The target was a nuclease from Saccharibacter floricola.

Target sequence: MQNKPHPLTIIARKYNITMTPHELETILTEIGLSNSALARHVNRSEGNVRQWRKGVSKIPDDVAEWLREYHYFFQKNPPPQRKG

Starting nanobody, numbered sequentially along its chain: QVQLVETGGGLVQTGGSLRLSCKASGRTSGISAMGWFRQAPGKERDFVAKIGWAYGYTTYADSVKGRFTISRDNASNMVYLLMNNLKPEDTAVYYCAARDVFRGPPGNLANANYWGQGTQVTVSS

Computed backbone of the complex, before any changes:
């Protein structure tokens, strides 16, 4: 039995509670999503992304909701294996 | 790629209840949110309710809060709208909508990728 999500993380995702910089970092690391890639997906600037990661500005609720859904999709559909 | 089919519409008296269903089929693995809009004759489509696919976070239009409940069953790719305390002003064609995860944040599904054909709900006095 491997790692389970922390109960508070599950609750935050279910009720779309304000995403913390820690949750953001965790998701970005697991997916391998760069600042520029996230910015493109959510139609924001890289500067916005840096501020969210530093905790300088609040992560918008629509970004948080989407990122949680994207993370779920990624876990269910991991990238295809590359052919050499 | 995704087909949406609504069922459960009909005629009901004021104060009554209906449950609408929406079945998603096709390439459903990328759906990030589903929801309901309604359109009365001569009016624009209005947002009713939305539910996030993975975690079930819900959003409701103010006009339906406390009366309508959106829910989903991920295993069957179904979304439901339980409508209680129906009023004549709820009369409309109700449309199921869905947005895929690659289109960015879903908002209130205003620019949803996929739409059903609609089901008529008529609330009599």
């Amino acid at each position: 039995m491997q790692n389970k999500p922390h109960p508070l993380t599950i609750i935050a995702r279910k009720y779309n509670i304000t995403m913390t910089p820690h949750e953001l970092e965790t998701i970005l690391t697991e997916i391998g999503l760069s600042n520029s890639a996230l910015a493109r997906h959510v139609n924001r600037s890289e500067g916005n992304v840096r501020q969210w990661r530093k905790g300088v500005s609040k992560i918008p609720d629509d970004v948080a909701e989407w990122l949680r859904e994207y993370h779920y999709f990624f876990q269910k559909n991991p990238p295809p294996q590359r052919k050499g | 790629q995704v087909q949406l089919v609504e069922t459960g519409g009909g005629l009901v008296q004021t104060g009554g209840s209906l449950r609408l269903s929406c079945k998603a089929s096709g390439r459903t693995s990328g759906i990030s949110a589903m929801g309901w809009f309604r359109q009365a004759p001569g009016k624009e489509r209005d947002f009713v309710a939305k539910i996030g696919w993975a975690y079930g976070y819900t959003t409701y239009a103010d006009s339906v809060k406390g009366r309508f409940t959106i829910s989903r069953d991920n295993a069957s790719n179904m979304v439901y709208l339980l409508m209680n305390n129906l009023k004549p002003e709820d009369t409309a064609v109700y449309y199921c909508a869905a947005r895929d995860v690659f289109r960015g944040p879903p908002g209130n599904l205003a620019n949803a990728n996929y739409w059903g054909q609609g089901t008529q709900v008529t609330v009599s006095s």

Every structure and binding outcome described here was computed, and none was measured.

Carrying serine in place of Val101 and valine in place of Gly104, both in CDR3, the first design was predicted to bind far more weakly than the starting nanobody, which served as the reference. Val101 had made a backbone hydrogen bond to the target's Trp66 and packed against its Tyr70 and Phe73, while Gly104 had grazed its His41 and Trp66. The variant could not be docked reliably. Serine may have offered too little nonpolar surface to the aromatic rings, or valine may have strained a loop that relied on glycine's flexibility.

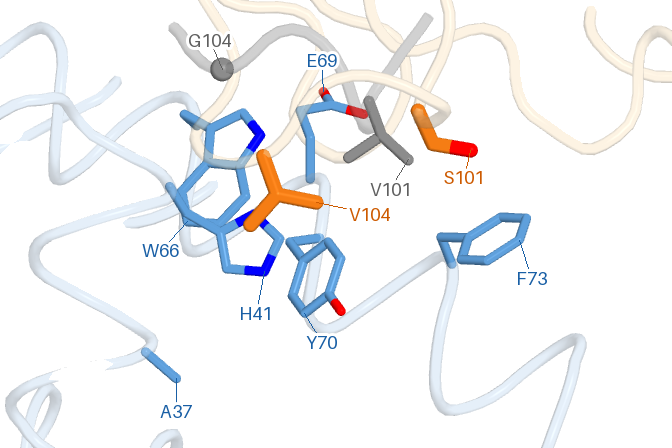
Serine in place of Val101 and valine in place of Gly104, laid onto the earlier pose near the target's His41, Trp66, Tyr70 and Phe73, with old side chains gray, new ones orange and target residues blue. Throughout, dashed lines are the polar contacts of just the one model drawn; the text counts only contacts that most of the models share.

The second design had leucine in place of both Gly56 in CDR2 and Phe102 in CDR3, and its computed affinity seemed lower than that of the reference. Phe102 had packed against the target's Tyr70 and Phe73, which leucine only brushed, suggesting that a flat ring suited this helix face better. Position 56 traded a faint contact with the target's Lys14 for one with Arg13. Although the binder gained contacts with the target's Glu65 and Glu69, its Tyr55 and Tyr57 stopped packing on Tyr72 and Tyr15, respectively.

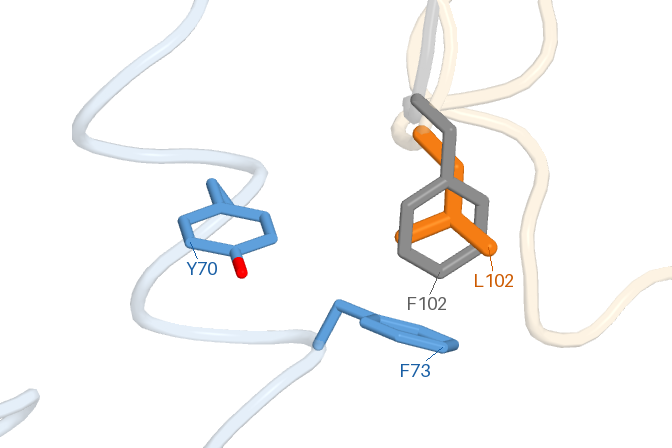
Leucine in place of Phe102, beside the target's Tyr70 and Phe73.

With asparagine in place of Ser29 in CDR1 and histidine in place of Tyr55 in CDR2, predicted affinity probably sank below the reference. Ser29 had only skimmed the target's Phe73, whereas Tyr55 had lain against its Arg13, Lys14, Arg68 and Tyr72. Tyrosine's ring pairs well with long, positively charged side chains, and the smaller histidine may have filled that role poorly. The variant's placement was uncertain, however, and neither substitution was tested alone.

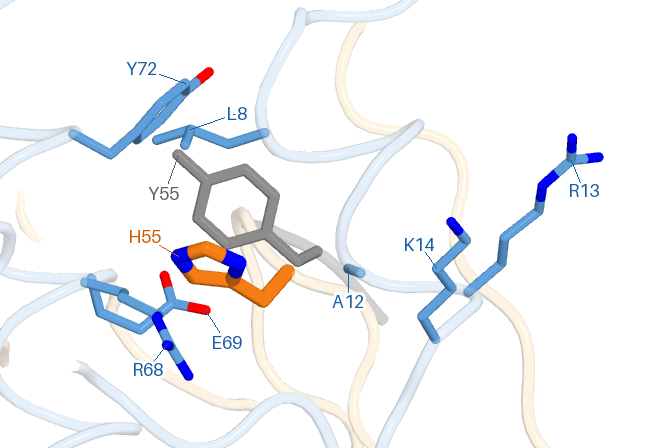
Histidine in place of Tyr55, among the target's Arg13, Lys14, Arg68 and Tyr72.

Carrying glutamine in place of Ser32 in CDR1 and lysine in place of Pro106 in CDR3, the binder was impaired in modelled binding relative to the reference. Ser32 had rested against the target's Glu69, and Pro106 had lightly touched its Glu65 and Trp66. No dependable arrangement of the complex emerged. Both new side chains were longer, so crowding was a possible cause, and the acidic neighbourhood was evidently not enough to make this lysine-bearing pair favorable.

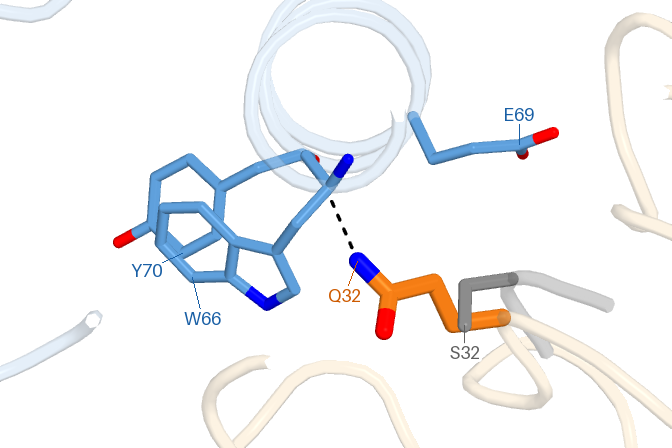
Glutamine in place of Ser32, near the target's Trp66, Glu69 and Tyr70.

Glycine in place of Ala54, in CDR2, gave a design whose predicted affinity seemed lower than the reference's. Alanine had hydrogen-bonded through its backbone to the target's Glu69 and packed against its Tyr72. Without the methyl group, the binder found no well-defined position. Since this was the only substitution, the methyl appeared to matter, either for packing or for steadying the backbone that made the bond.

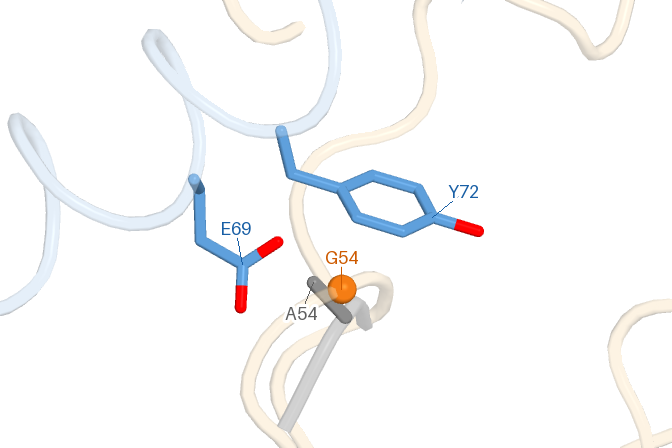
Glycine in place of Ala54, beside the target's Glu69 and Tyr72.

With tryptophan in place of Ala54 and leucine in place of Tyr57, both in CDR2, computed affinity probably fell below the reference. Tyr57 had packed on the target's Tyr15 and on Asn16 in the adjoining loop. The new contacts could not be established. Tryptophan may have been too large for alanine's place beside the target's Tyr72, while leucine lacked both the ring and the hydroxyl of tyrosine.

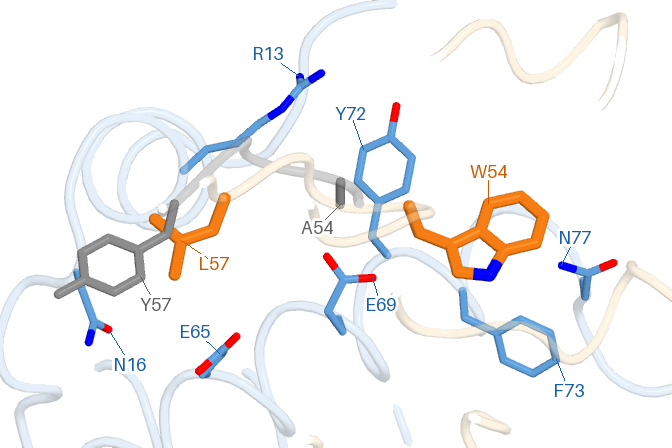
Tryptophan in place of Ala54 and leucine in place of Tyr57, near the target's Asn16, Glu69 and Tyr72.

Carrying arginine in place of Gly56 and tryptophan in place of Val101, the binder was predicted to be severely impaired relative to the reference. It had no trustworthy docked structure. Gly56 had lain just within reach of the target's Lys14, so arginine could have brought like charges together. Tryptophan, though hydrophobic, may have overfilled the space that valine occupied among the target's Trp66, Tyr70 and Phe73.

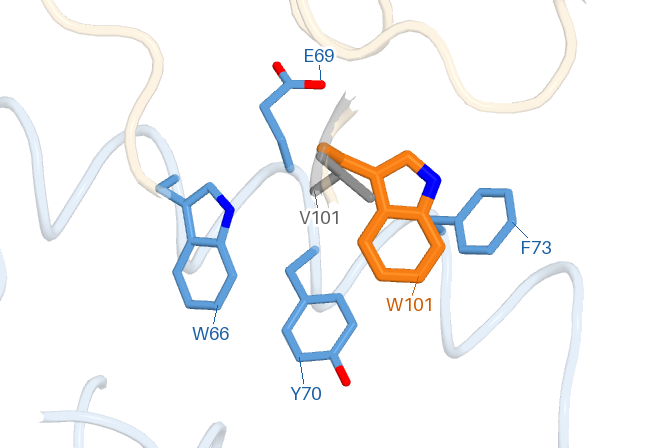
Tryptophan in place of Val101, near the target's Trp66, Glu69, Tyr70 and Phe73.

The next design had serine in place of Ala54 and isoleucine in place of Val101, and its modelled affinity appeared lower than that of the reference. Each substitution added just one heavy atom, yet the binding geometry became uncertain. Both original residues combined a backbone hydrogen bond with packing on target aromatics, so even a little extra bulk at either might have disturbed a close fit.

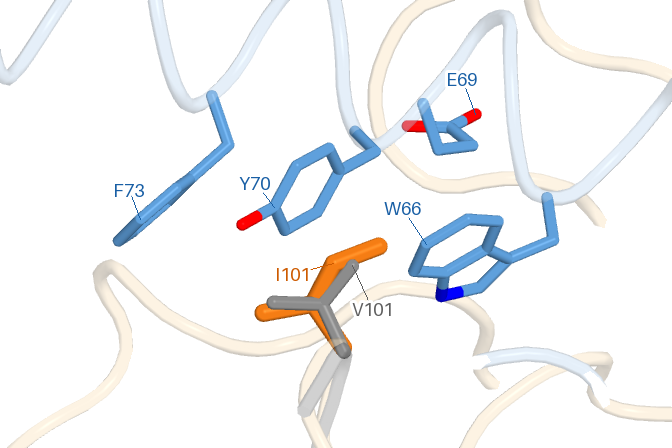
Isoleucine in place of Val101, near the target's Trp66, Glu69, Tyr70 and Phe73.

With serine in place of Pro106, predicted affinity probably rose above the reference. Proline had grazed the target's Glu65 and Trp66, whereas serine grazed only Glu65, and the binder's Val101 now also packed against the target's Glu69. Serine made no new bond of its own, so removing proline's backbone constraint may have let CDR3 settle more closely. This design became the reference, and Ser106 was carried forward.

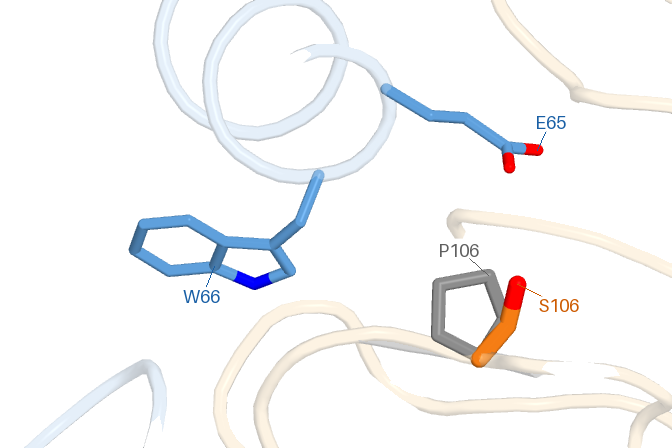
Serine in place of Pro106, beside the target's Glu65 and Trp66.

Carrying arginine in place of Tyr55 and phenylalanine in place of Val101, the binder was expected to bind much more weakly than the new reference. The calculation did not settle on a convincing complex. Arginine put a positive charge where tyrosine had lain among the target's Arg13, Lys14 and Arg68, inviting repulsion. Phenylalanine, like tryptophan before it, may have been too bulky for valine's site on the target's aromatic helix.

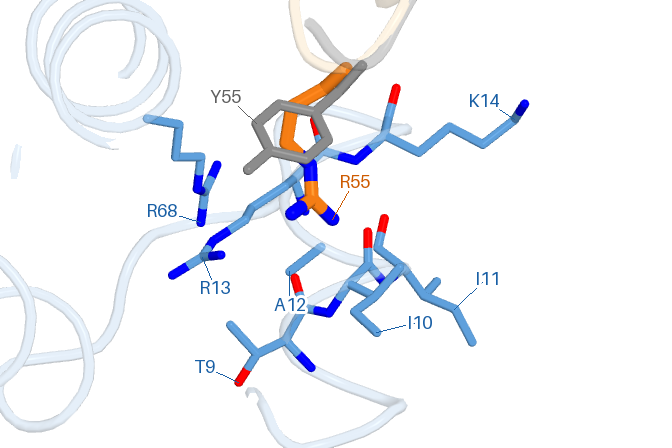
Arginine in place of Tyr55, laid onto the earlier pose near the target's Arg13, Lys14 and Arg68.

Asparagine in place of Tyr57 gave a computed affinity that seemed lower than the reference's. In the reference, this tyrosine packed against the target's Lys14, Tyr15 and Asn16. Asparagine gave up that packing and hydrogen-bonded to the target's Glu65 instead, while the binder's Tyr55 lost its packing on the target's Tyr72. An added hydrogen bond, which must compete with water, apparently did not repay the loss of a broad contact surface.

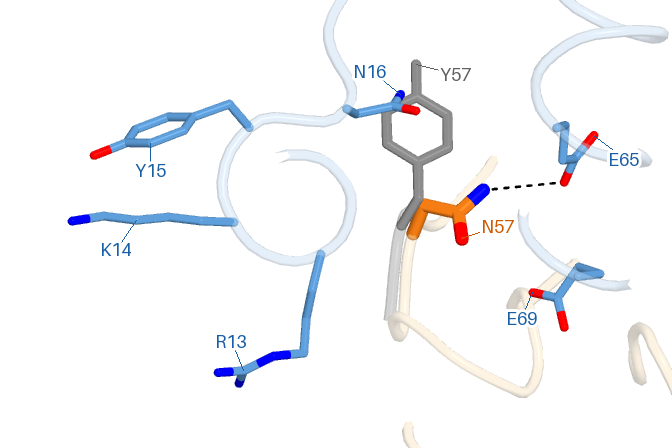
Asparagine in place of Tyr57, near the target's Lys14, Tyr15, Asn16 and Glu65.

With alanine in place of Lys50 in CDR2 and tryptophan in place of Gly104, predicted affinity probably dropped far below the reference. Lys50 had formed a salt bridge with the target's Glu65, which alanine could not make. Tryptophan introduced the largest side chain where there had been none, close to the target's His41 and Trp66. Either could have accounted for the result, and no reliable structure was available to distinguish them.

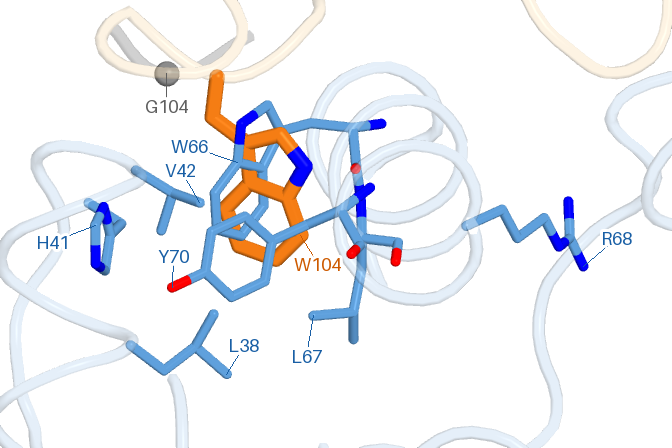
Tryptophan in place of Gly104, laid onto the earlier pose near the target's His41, Val42 and Trp66.

Carrying leucine in place of Trp53 in CDR2 and isoleucine in place of Val101, the binder was greatly impaired in modelled binding relative to the reference. Trp53 had made a backbone hydrogen bond to the target's Glu69, but leucine kept no steady contact. The binder's Ala54 also exchanged its bond to that glutamate for simple packing, and its Ser32 lost its packing there. Its Tyr57 shifted from the target's Lys14 to Glu65. Isoleucine retained valine's contacts and added packing on the target's Trp66, so the weakened hold on Glu69 was the likelier explanation, although either substitution could have caused it.

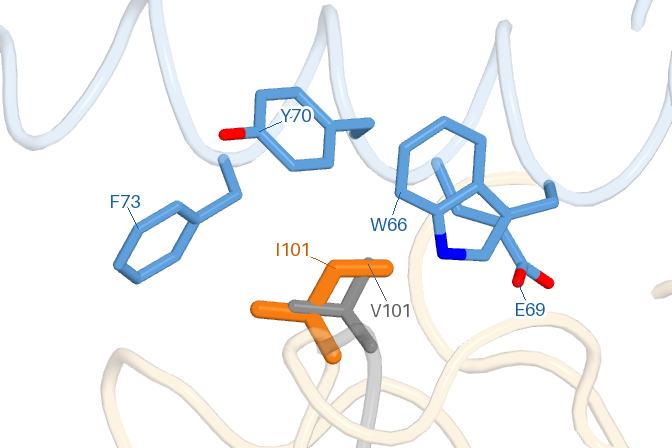
Isoleucine in place of Val101, with the target's Trp66, Glu69, Tyr70 and Phe73.

The design with serine in place of Gly30 in CDR1 and aspartate in place of Asn113 in CDR3 seemed to have higher predicted affinity than the reference. Serine packed against the target's Phe73, which glycine had hardly reached. Position 113 made no lasting target contact before or after. The added packing offered one explanation, but an indirect effect of the aspartate's charge could not be excluded. Both substitutions passed into the new reference.

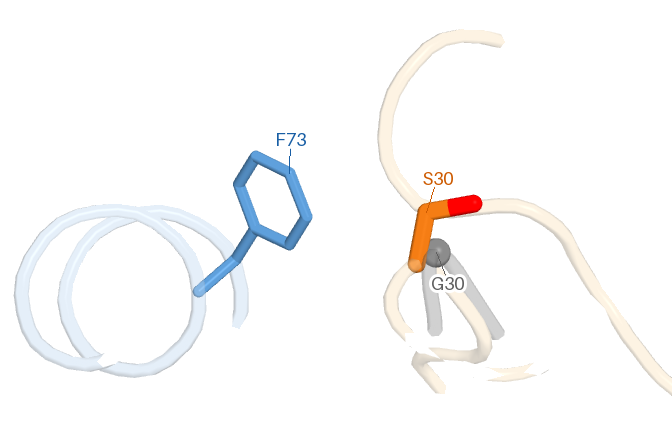
Serine in place of Gly30, beside the target's Phe73.

With lysine in place of Ser30 and asparagine in place of Trp53, computed affinity probably rose above the reference. Lysine only brushed the target's Phe73, so firm packing there was dispensable. Asparagine preserved the backbone hydrogen bond to the target's Glu69, and the binder's Tyr57 gained packing on the target's Glu65. Taken with the leucine design, this suggested that position 53 needed the right backbone geometry more than a large ring. Neither substitution could be credited alone, and both were retained in the reference.

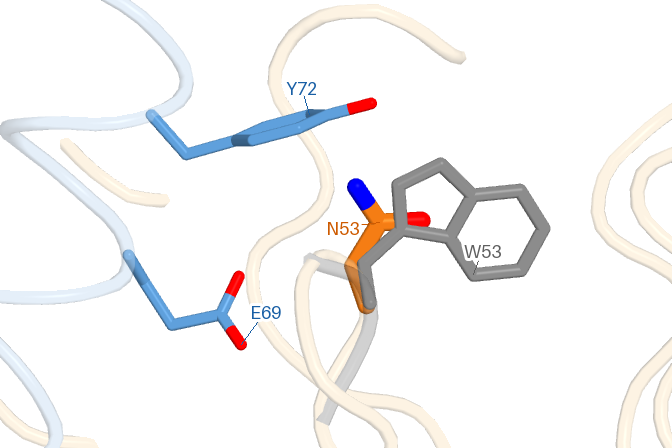
Asparagine in place of Trp53, near the target's Glu69 and Tyr72.

Carrying arginine in place of Tyr57 and phenylalanine in place of Gly104, the binder was predicted to bind far less well than the reference. Arginine formed a salt bridge with the target's Glu65 and still packed on its Lys14 and Asn16, but no longer on Tyr15. Phenylalanine packed against the target's Val42, Asp62, Val63 and Trp66. Meanwhile, the binder's Tyr55 gained packing on the target's Lys14, its Pro105 lost Val42 and Asp62, and its Val101 lost Glu69. The new ring appeared to displace Pro105, illustrating how a residue can gain contacts at its neighbours' expense.

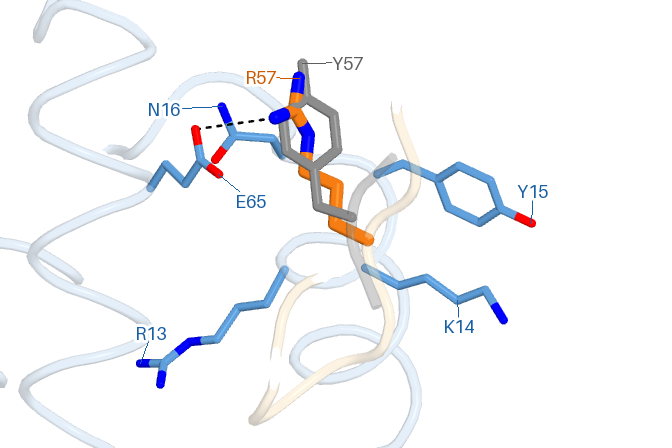
Arginine in place of Tyr57, near the target's Lys14, Tyr15, Asn16 and Glu65.

The best design therefore had lysine in place of Gly30, asparagine in place of Trp53, serine in place of Pro106 and aspartate in place of Asn113. It had a confidently modelled interface and was predicted to bind far better than the starting nanobody.

Final sequence: QVQLVETGGGLVQTGGSLRLSCKASGRTSKISAMGWFRQAPGKERDFVAKIGNAYGYTTYADSVKGRFTISRDNASNMVYLLMNNLKPEDTAVYYCAARDVFRGPSGNLANADYWGQGTQVTVSS

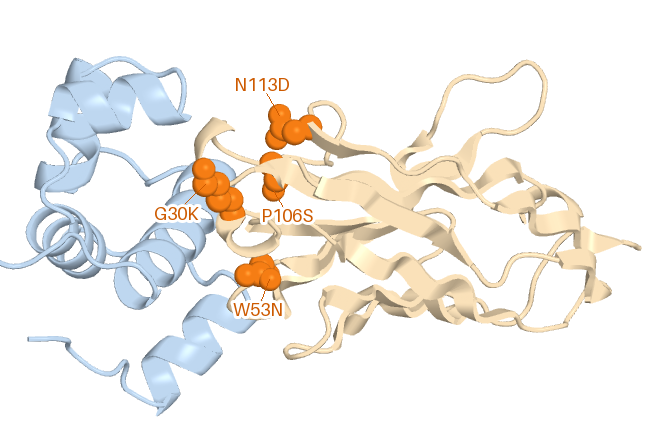
The whole final complex, with the target pale blue, the binder pale orange and the side chains that differ from the start as orange spheres.

The predictions favored a binder that gripped the target's helix from Asp62 to Phe73 with both CDR2 and CDR3. In CDR2, they favored a positive charge at position 50 for the target's Glu65, and backbone hydrogen bonds from positions 53 and 54 to its Glu69, with asparagine suiting the former and alanine the latter. A small serine at position 32 in CDR1 flanked the same glutamate. Tyrosine was preferred at 55, where it finally hydrogen-bonded to the target's Arg13 and packed on Arg68 and Tyr72, and at 57, where it covered the target's Lys14 to Asn16 and Glu65.

In CDR3, the favored residues were a compact valine at 101, bonded through its backbone to the target's Trp66, an aromatic ring at 102 against its Tyr70 and Phe73, and proline at 105 against its Val42, Asp62 and Trp66, with glycine at 104 and serine at 106 alongside. Many of these preferences rested on paired substitutions, and position 105 was never varied. Within those limits, the predictions argued against added bulk at 54, 101 or 104, removal of the methyl at 54, positive charge facing the target's Arg13 and Lys14, and the exchange of broad aromatic packing for a single polar bond.